Student: What surface does this 87-residue minibinder cover on its target, a bacterial DUF433 domain-containing protein?

The target sequence is: MTAEAPVIHRDPEILGGTRVFVGTRVPMKTLLDYLEVGDSLDEFLDYFPSVGREQAIAALEMDASKR

The starting binder is: SEREDFRKLADLVKELEKLFEEAADDPAVQLEIFQKILDLQPKVRSPKIQKVIARAYEIASANPGMSDKDLIKLYISELSELVKENQ

Modelled complex:
């Protein structure tokens, strides 16, 4: 079941329905902002250890496909 | 510059304190506060500020029973202390 769960979700009880990484309260936008200002994925994961590397990569692939 | 980053942070903290004092229980105001914190992050490069923002999100992730109001109170407290430490 969890292998098929989305890596990003919205919950009205979490940050007013902001998209967060499943299992965390870390916004997806935060990852995108880190990368846009030149930080690495490794630096992001160091700051946000609750977010999994594979989870972050999957979110980036989702964001890229929506373009 | 780090000085400009802390000026932006100080201005934001004043604004957040007013919003929280006026309507901390209003979900629309709670969302506005979260959006303002999220909007600050790409505008500042100070590692000190980035660490405080990251810490707040990680505390929230480790504490699923914490309400959005409790999170906002934590964010404002942490950011206010950082402003004071760097004056």
């Amino acid at each position: 079941m969890t292998a098929e769960a989305p890596v990003i979700h919205r919950d009205p009880e979490i940050l007013g329905g902001t998209r967060v990484f499943v299992g965390t309260r870390v916004p997806m936008k935060t990852l995108l902002d880190y990368l846009e200002v030149g930080d690495s994925l490794d630096e992001f994961l160091d700051y946000f250890p609750s977010v999994g590397r594979e989870q972050a990569i999957a979110a980036l692939e989702m964001d890229a496909s929506k373009r | 510059s780090e000085r400009e980053d802390f000026r932006k942070l100080a201005d934001l903290v004043k604004e957040l304190e007013k919003l929280f004092e006026e309507a901390a229980d209003d979900p629309a105001v709670q969302l506005e506060i979260f959006q303002k914190i999220l909007d600050l992050q790409p505008k500042v490069r100070s590692p000190k500020i980035q660490k405080v923002i990251a810490r707040a999100y990680e505390i929230a992730s480790a504490n699923p029973g914490m309400s959005d109001k409790d999170l906002i109170k934590l964010y404002i407290s942490e950011l206010s202390e950082l402003v004071k430490e760097n004056q």

Tutor: It covers target loops bearing Leu15, Arg25, Pro27 and Phe48, helical positions including Tyr34 and Tyr47, and the acidic Asp33 and Asp39. The binder meets them mainly with its second and third helices and nearby loops. Every structure and binding outcome here is computed, not measured.

Student: What does the substitution L38R do to the starting binder?

Tutor: Binder Leu38, in helix 2, rests against target Pro27. The candidate scores above the start and becomes the running best. Arg38 keeps that contact and reaches target Lys29. Its long side chain may add enough packing to offset the two neighbouring positive charges.

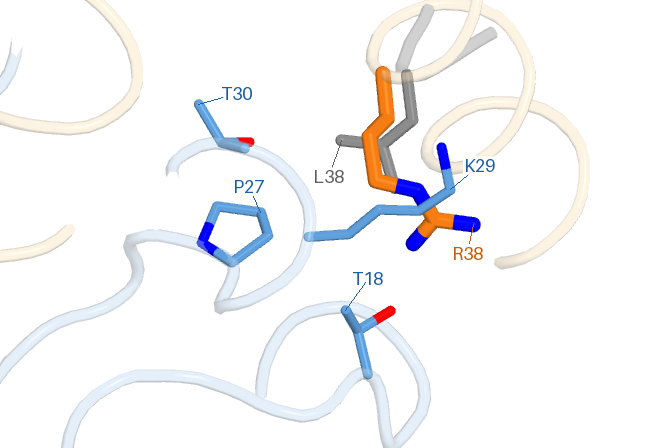
L38R near target Pro27 and Lys29, with the old side chain gray, the new one orange and target residues blue. Dashes in these pictures mark polar contacts in a single prediction; the description keeps to bonds found in a majority of the models.

Student: And F34H, in the same helix?

Tutor: Binder Phe34 lies against target Leu15. Predicted affinity is lower, so Phe34 stays. Histidine still meets that leucine, but other contacts with target Leu15, Gly16 and Arg25 disappear. A more polar ring probably suits this hydrophobic spot less well.

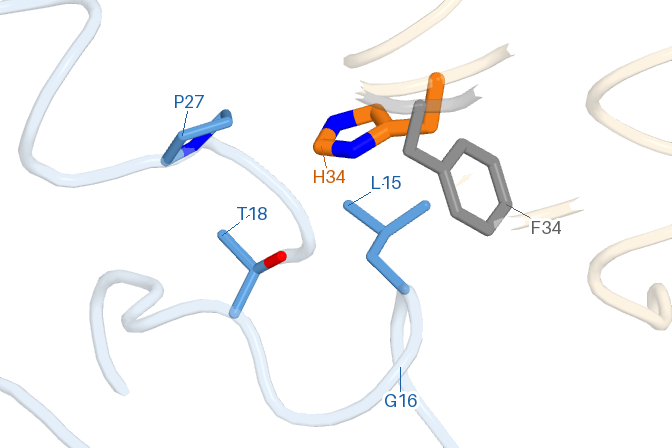
F34H beside target Leu15 and Gly16.

Student: What about K51R with A54E?

Tutor: In binder helix 3, Lys51 grazes target Tyr47, and Ala54 nestles against target Tyr47 and Phe48. The candidate scores far below the running best, with no reliable placement on the target. Glutamate may be too large and charged for that aromatic patch, though neither substitution is isolated.

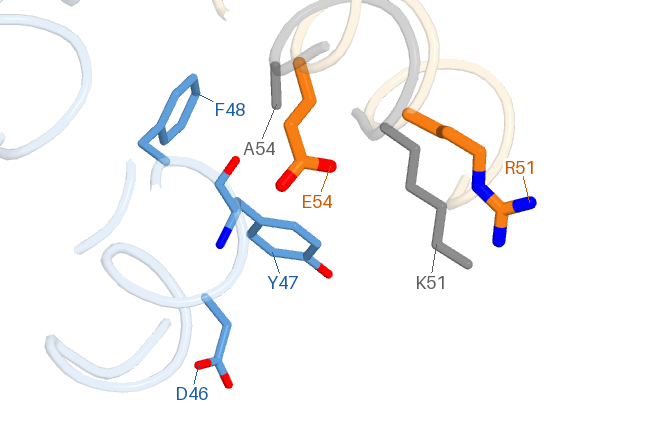
A54E and K51R near target Asp46, Tyr47 and Phe48.

Student: How do R38D and D68E fare together?

Tutor: Binder Arg38 touches target Pro27 and Lys29; Asp68, in binder helix 4, hydrogen-bonds to the target backbone at Leu15 and Gly16. The pair is predicted to weaken binding greatly, and the new contacts are uncertain. Shortening one side chain could remove packing, while lengthening the other could misalign hydrogen bonds.

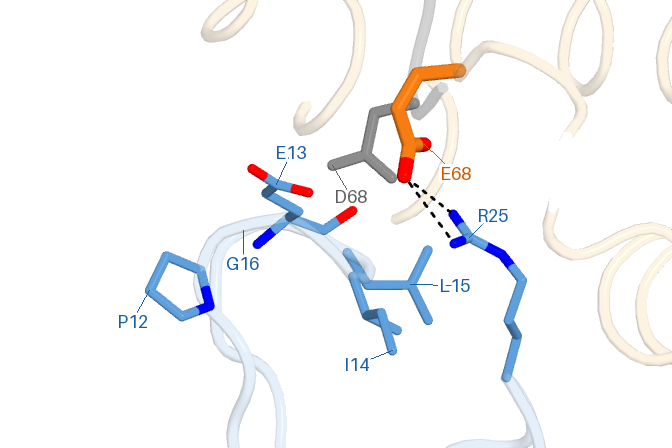
D68E beside target Leu15, Gly16 and Arg25.

Student: What happens with R45L and S61N?

Tutor: The binder's loop residue Arg45 brushes target Val37. Its Ser61, in helix 3, touches target Thr24 and hydrogen-bonds to the backbone of target Arg25. This is expected to be a much weaker binder, and no dependable complex emerges. Asparagine may crowd serine's site, although losing arginine could also matter.

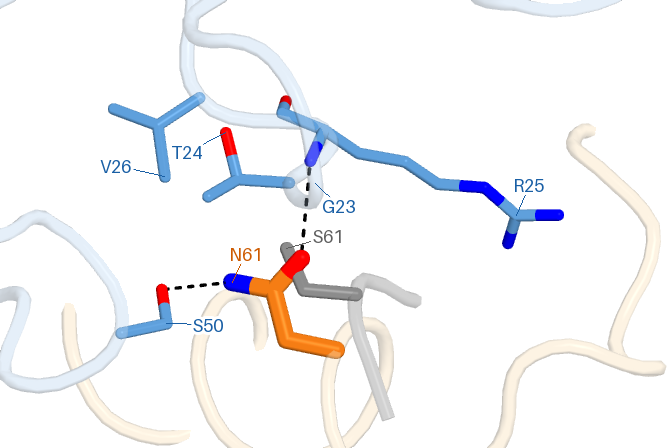
S61N near target Thr24 and Arg25.

Student: And F34L with E58A?

Tutor: Binder Phe34 contacts target Leu15. Glu58, in binder helix 3, lies along target Phe48, Pro49 and Ser50, hydrogen-bonding to that serine's backbone and side chain. Predicted affinity is far lower, with the binding geometry unresolved. Alanine's side chain cannot make those bonds, which is a plausible cause.

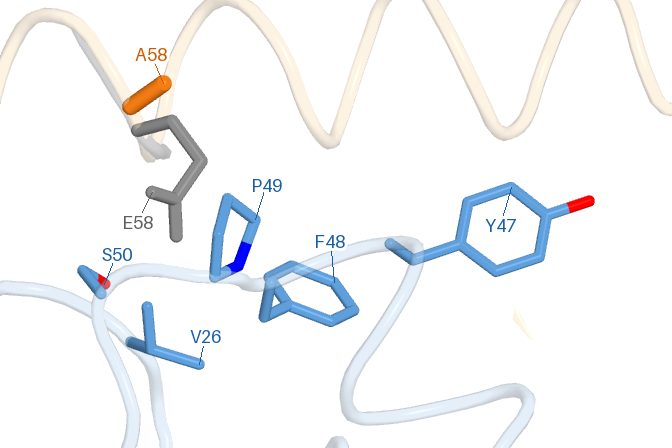
E58A, overlaid on the earlier design's pose, near target Phe48, Pro49 and Ser50.

Student: What if F34L comes with P47K?

Tutor: Binder Phe34 again starts against target Leu15, while Pro47, in binder helix 3, skims target Tyr47. The candidate scores above the running best, and both substitutions carry forward. Each new residue keeps its predecessor's contact, and a few contacts vanish elsewhere, so the interface does not explain the gain. Leucine being acceptable here suggests that E58A was the previous candidate's problem.

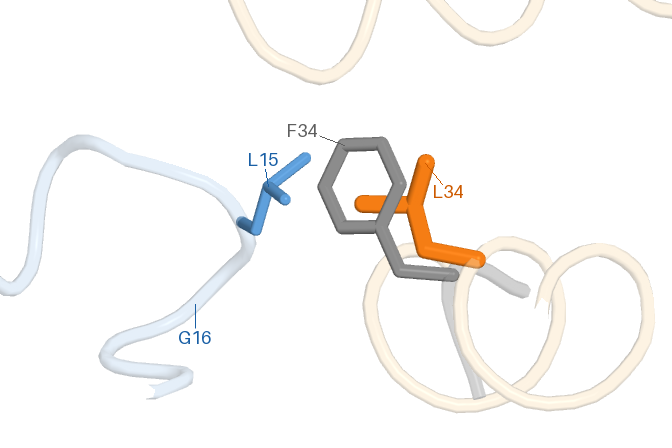
F34L beside target Leu15 and Gly16.

Student: How about R38H and N63W?

Tutor: Binder Arg38 lies against target Pro27 and Lys29, and the binder's loop residue Asn63 just reaches target Arg25. Together the substitutions are predicted to weaken binding sharply, leaving no trustworthy arrangement. Histidine may lack the reach, or tryptophan may crowd the loop.

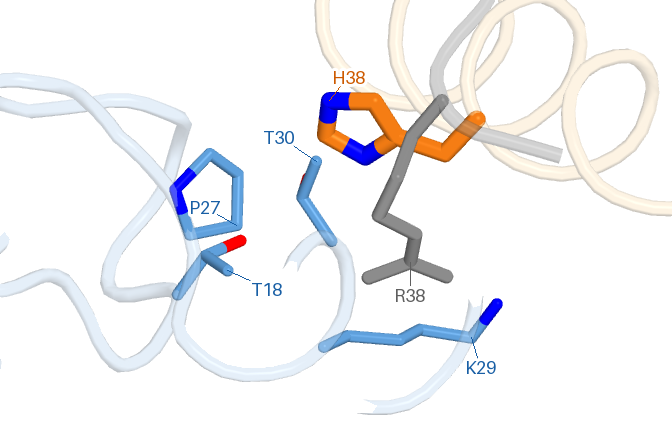
R38H near target Pro27 and Lys29.

Student: What do R45Y and S61D do?

Tutor: Binder Arg45 now forms a salt bridge with target Asp39, and binder Ser61 bonds to the backbone of target Arg25. This candidate scores far below the running best and cannot be placed reliably. Tyrosine gives up the positive charge, and aspartate normally cannot donate a hydrogen bond as serine can; either might be responsible.

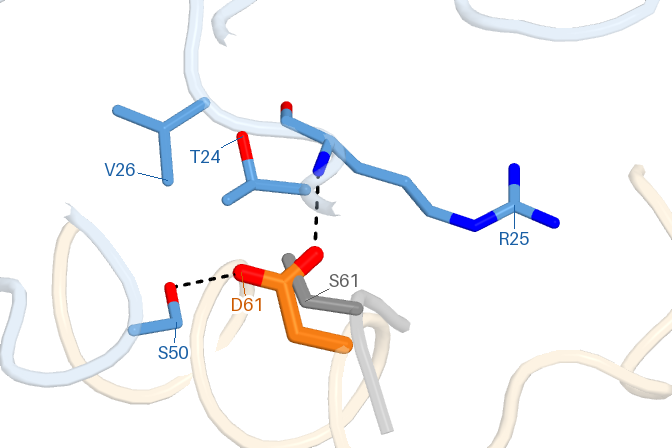
S61D near target Thr24, Arg25 and Ser50.

Student: And Y57D alone?

Tutor: Tyr57, in binder helix 3, presses against target Pro27 and Phe48. Predicted affinity is much lower, with no clear bound position. A short, charged side chain is probably a poor replacement for a ring covering hydrophobic surface.

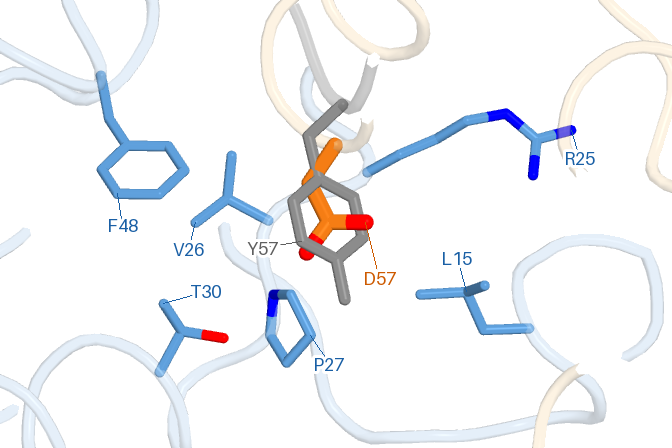
Y57D among target Leu15, Pro27 and Phe48.

Student: What about R38K with R45Y?

Tutor: Binder Arg38 meets target Pro27 and Lys29, while binder Arg45 pairs with target Asp39. The result is expected to be a far weaker binder, and its contacts are uncertain. Losing the salt bridge is a possible cause, but lysine may also pack differently from arginine.

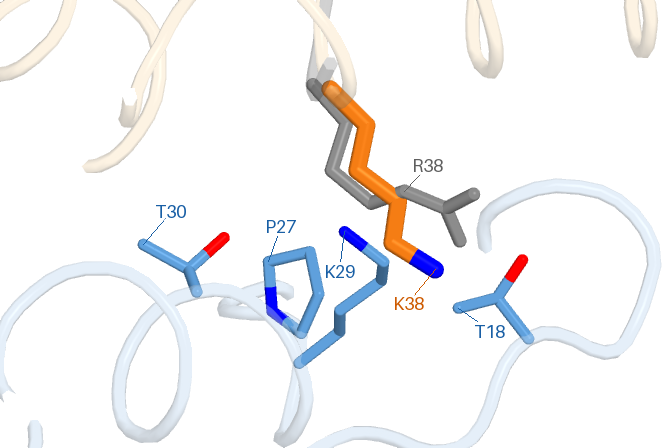
R38K, overlaid on the earlier design's pose, near target Pro27 and Lys29.

Student: And R45Q with Y57F?

Tutor: Binder Arg45 has that same salt bridge, and binder Tyr57 covers target Pro27 and Phe48. The pair scores far below the running best, without a credible docking arrangement. The ring survives, so the missing hydroxyl, the missing charge or both may matter.

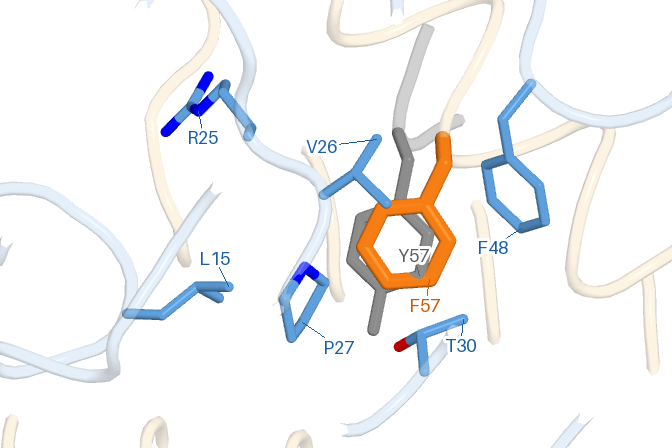
Y57F near target Pro27, Thr30 and Phe48.

Student: What comes of E17R and Q50K?

Tutor: Glu17, in binder helix 1, has no consistent target contact. Gln50, in binder helix 3, hydrogen-bonds to target Tyr34 and touches target Tyr47. The pair is predicted to strengthen binding and joins the running best. Lys50 lies against both tyrosines and forms a salt bridge with target Asp39. That charge pairing is a plausible reason, though E17R may contribute.

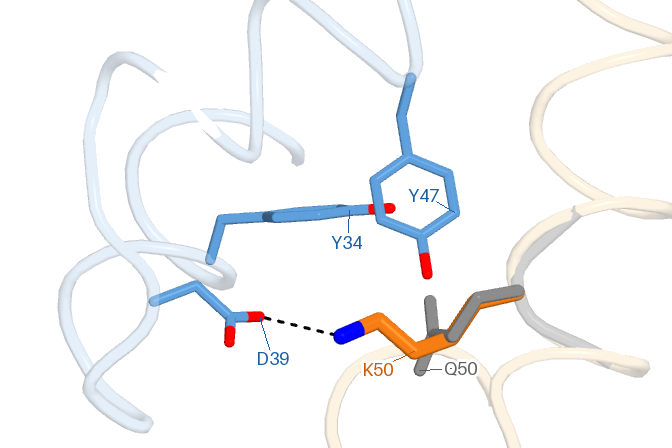
Q50K among target Tyr34, Asp39 and Tyr47.

Student: What does S61N do by itself?

Tutor: Binder Ser61 still touches target Thr24 and bonds to the backbone of target Arg25. Predicted affinity is far lower, and the complex is poorly defined. Together with the aspartate candidate, this suggests that the site has little room for anything larger than serine.

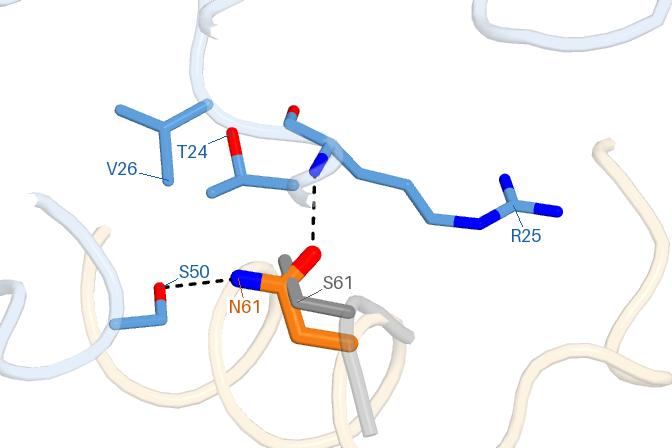
S61N beside target Thr24, Arg25 and Val26.

Student: How do L31A and R38D fare?

Tutor: Leu31, in binder helix 2, lightly contacts target Leu15, Gly16 and Thr18; binder Arg38 rests on target Pro27 and Lys29. The candidate scores far below the running best. Ala31 makes no lasting contact. Asp38 gains a salt bridge to target Lys29, but leaves target Pro27 and sits near target Asp33. Lost packing and repulsion between the acids may outweigh the new bridge.

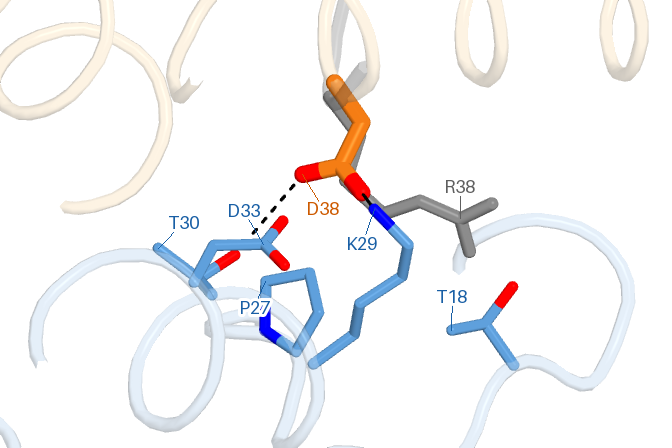
R38D near target Pro27, Lys29 and Asp33.

Student: What about A60D and M66Q?

Tutor: Ala60, in binder helix 3, touches target Arg25, to which the binder's loop residue Met66 makes a backbone hydrogen bond. This is expected to be a much weaker binder, with no dependable placement. Although aspartate could attract arginine, it may disturb the close fit, or glutamine may unsettle the loop.

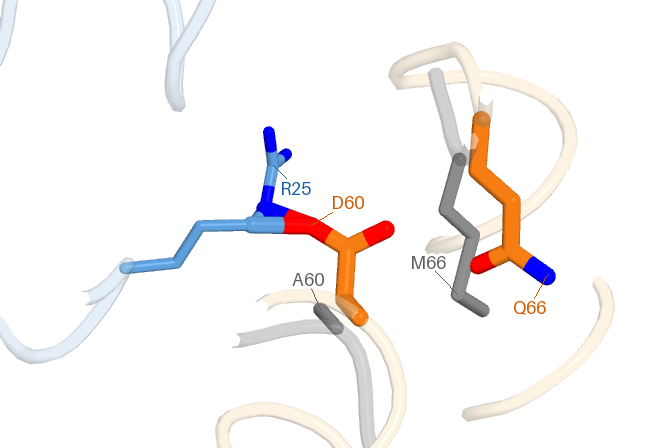
A60D and M66Q around target Arg25.

Student: And K47F with Y57V?

Tutor: Binder Lys47 grazes target Tyr47, and binder Tyr57 contacts target Leu15, Pro27 and Phe48. Predicted affinity is much lower. Phe47 remains peripheral, while Val57 touches only target Val26 and Phe48. Binder Asp68 gains a salt bridge with target Arg25 but loses its bond to target Gly16, and binder Pro64 loses its bond to that arginine. Removing the large ring may shift this whole region.

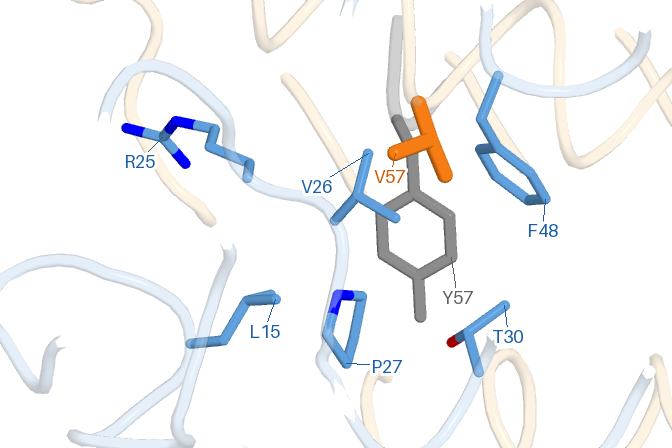
Y57V near target Val26, Pro27 and Phe48.

Student: What do L31E and L71K do?

Tutor: Both binder leucines, in helices 2 and 4, brush the target loop around Leu15. The substitutions are predicted to weaken binding greatly, and the new contacts cannot be trusted. Charges may suit neither this nonpolar patch nor the binder's own packing.

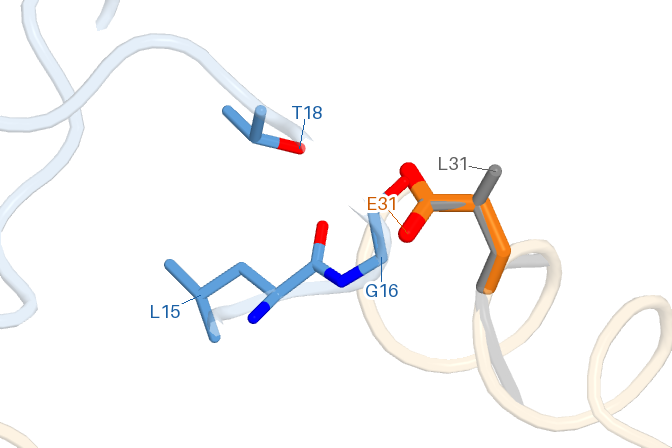
L31E, overlaid on the earlier design's pose, near target Leu15, Gly16 and Thr18.

Student: How about A23G with Y75F?

Tutor: Neither Ala23, in a binder loop, nor Tyr75, in binder helix 4, contacts the target consistently. The candidate scores above the running best, so both substitutions are kept. The new residues also lack stable target contacts, leaving the gain unexplained.

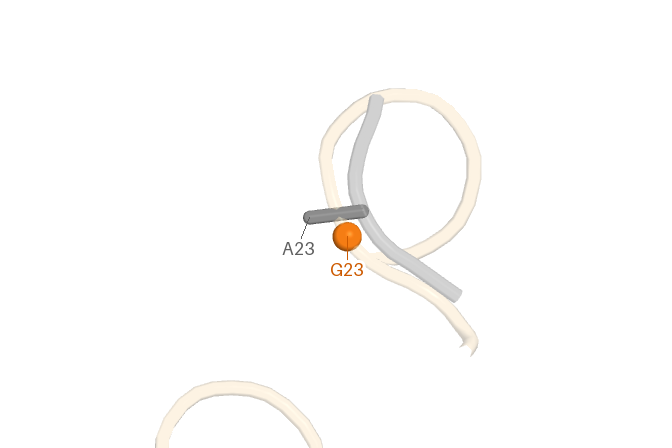
A23G, with no target residue close enough to be drawn.

Student: Which design is best overall?

Tutor: That candidate, which carries E17R, A23G, F34L, L38R, P47K, Q50K and Y75F. It scores far above the start, and its interface is predicted with confidence.

Its sequence is: SEREDFRKLADLVKELRKLFEEGADDPAVQLEILQKIRDLQPKVRSKKIKKVIARAYEIASANPGMSDKDLIKLFISELSELVKENQ

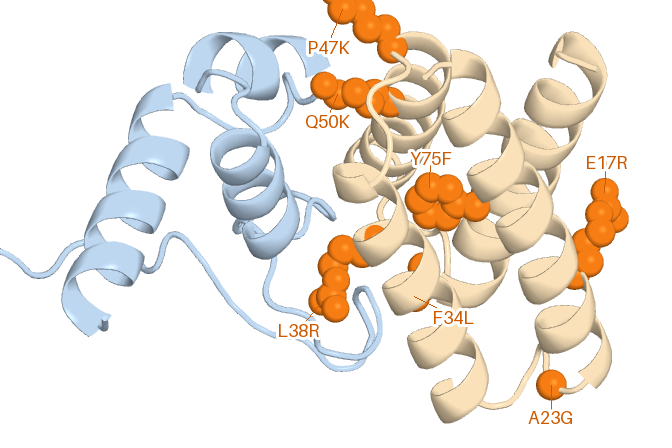
The final complex, with the target pale blue, the binder pale orange and side chains that differ from the start as orange spheres.

Student: So what does this target want from a binder?

Tutor: The clearest evidence, from single substitutions, is that the predictions favor binder Tyr57 over target Pro27 and Phe48, a small Ser61 against the backbone of target Arg25, and a long Arg38 across target Pro27 and Lys29. They also favor a hydrophobic residue at binder position 34, facing target Leu15.

With less certainty, because the substitutions come in pairs, they favor positive charges at binder positions 45 and 50 near target Asp39, with Lys50 also reaching target Glu43 in the final model. The same goes for the binder's small Ala54 and Ala60, its nonpolar Leu31, and its Glu58 and Asp68, which hydrogen-bond to target loops.

The predictions argue against removing the ring at binder position 57, enlarging Ser61, placing acids in snug or nonpolar sites, or trading packing for an apparent charge match.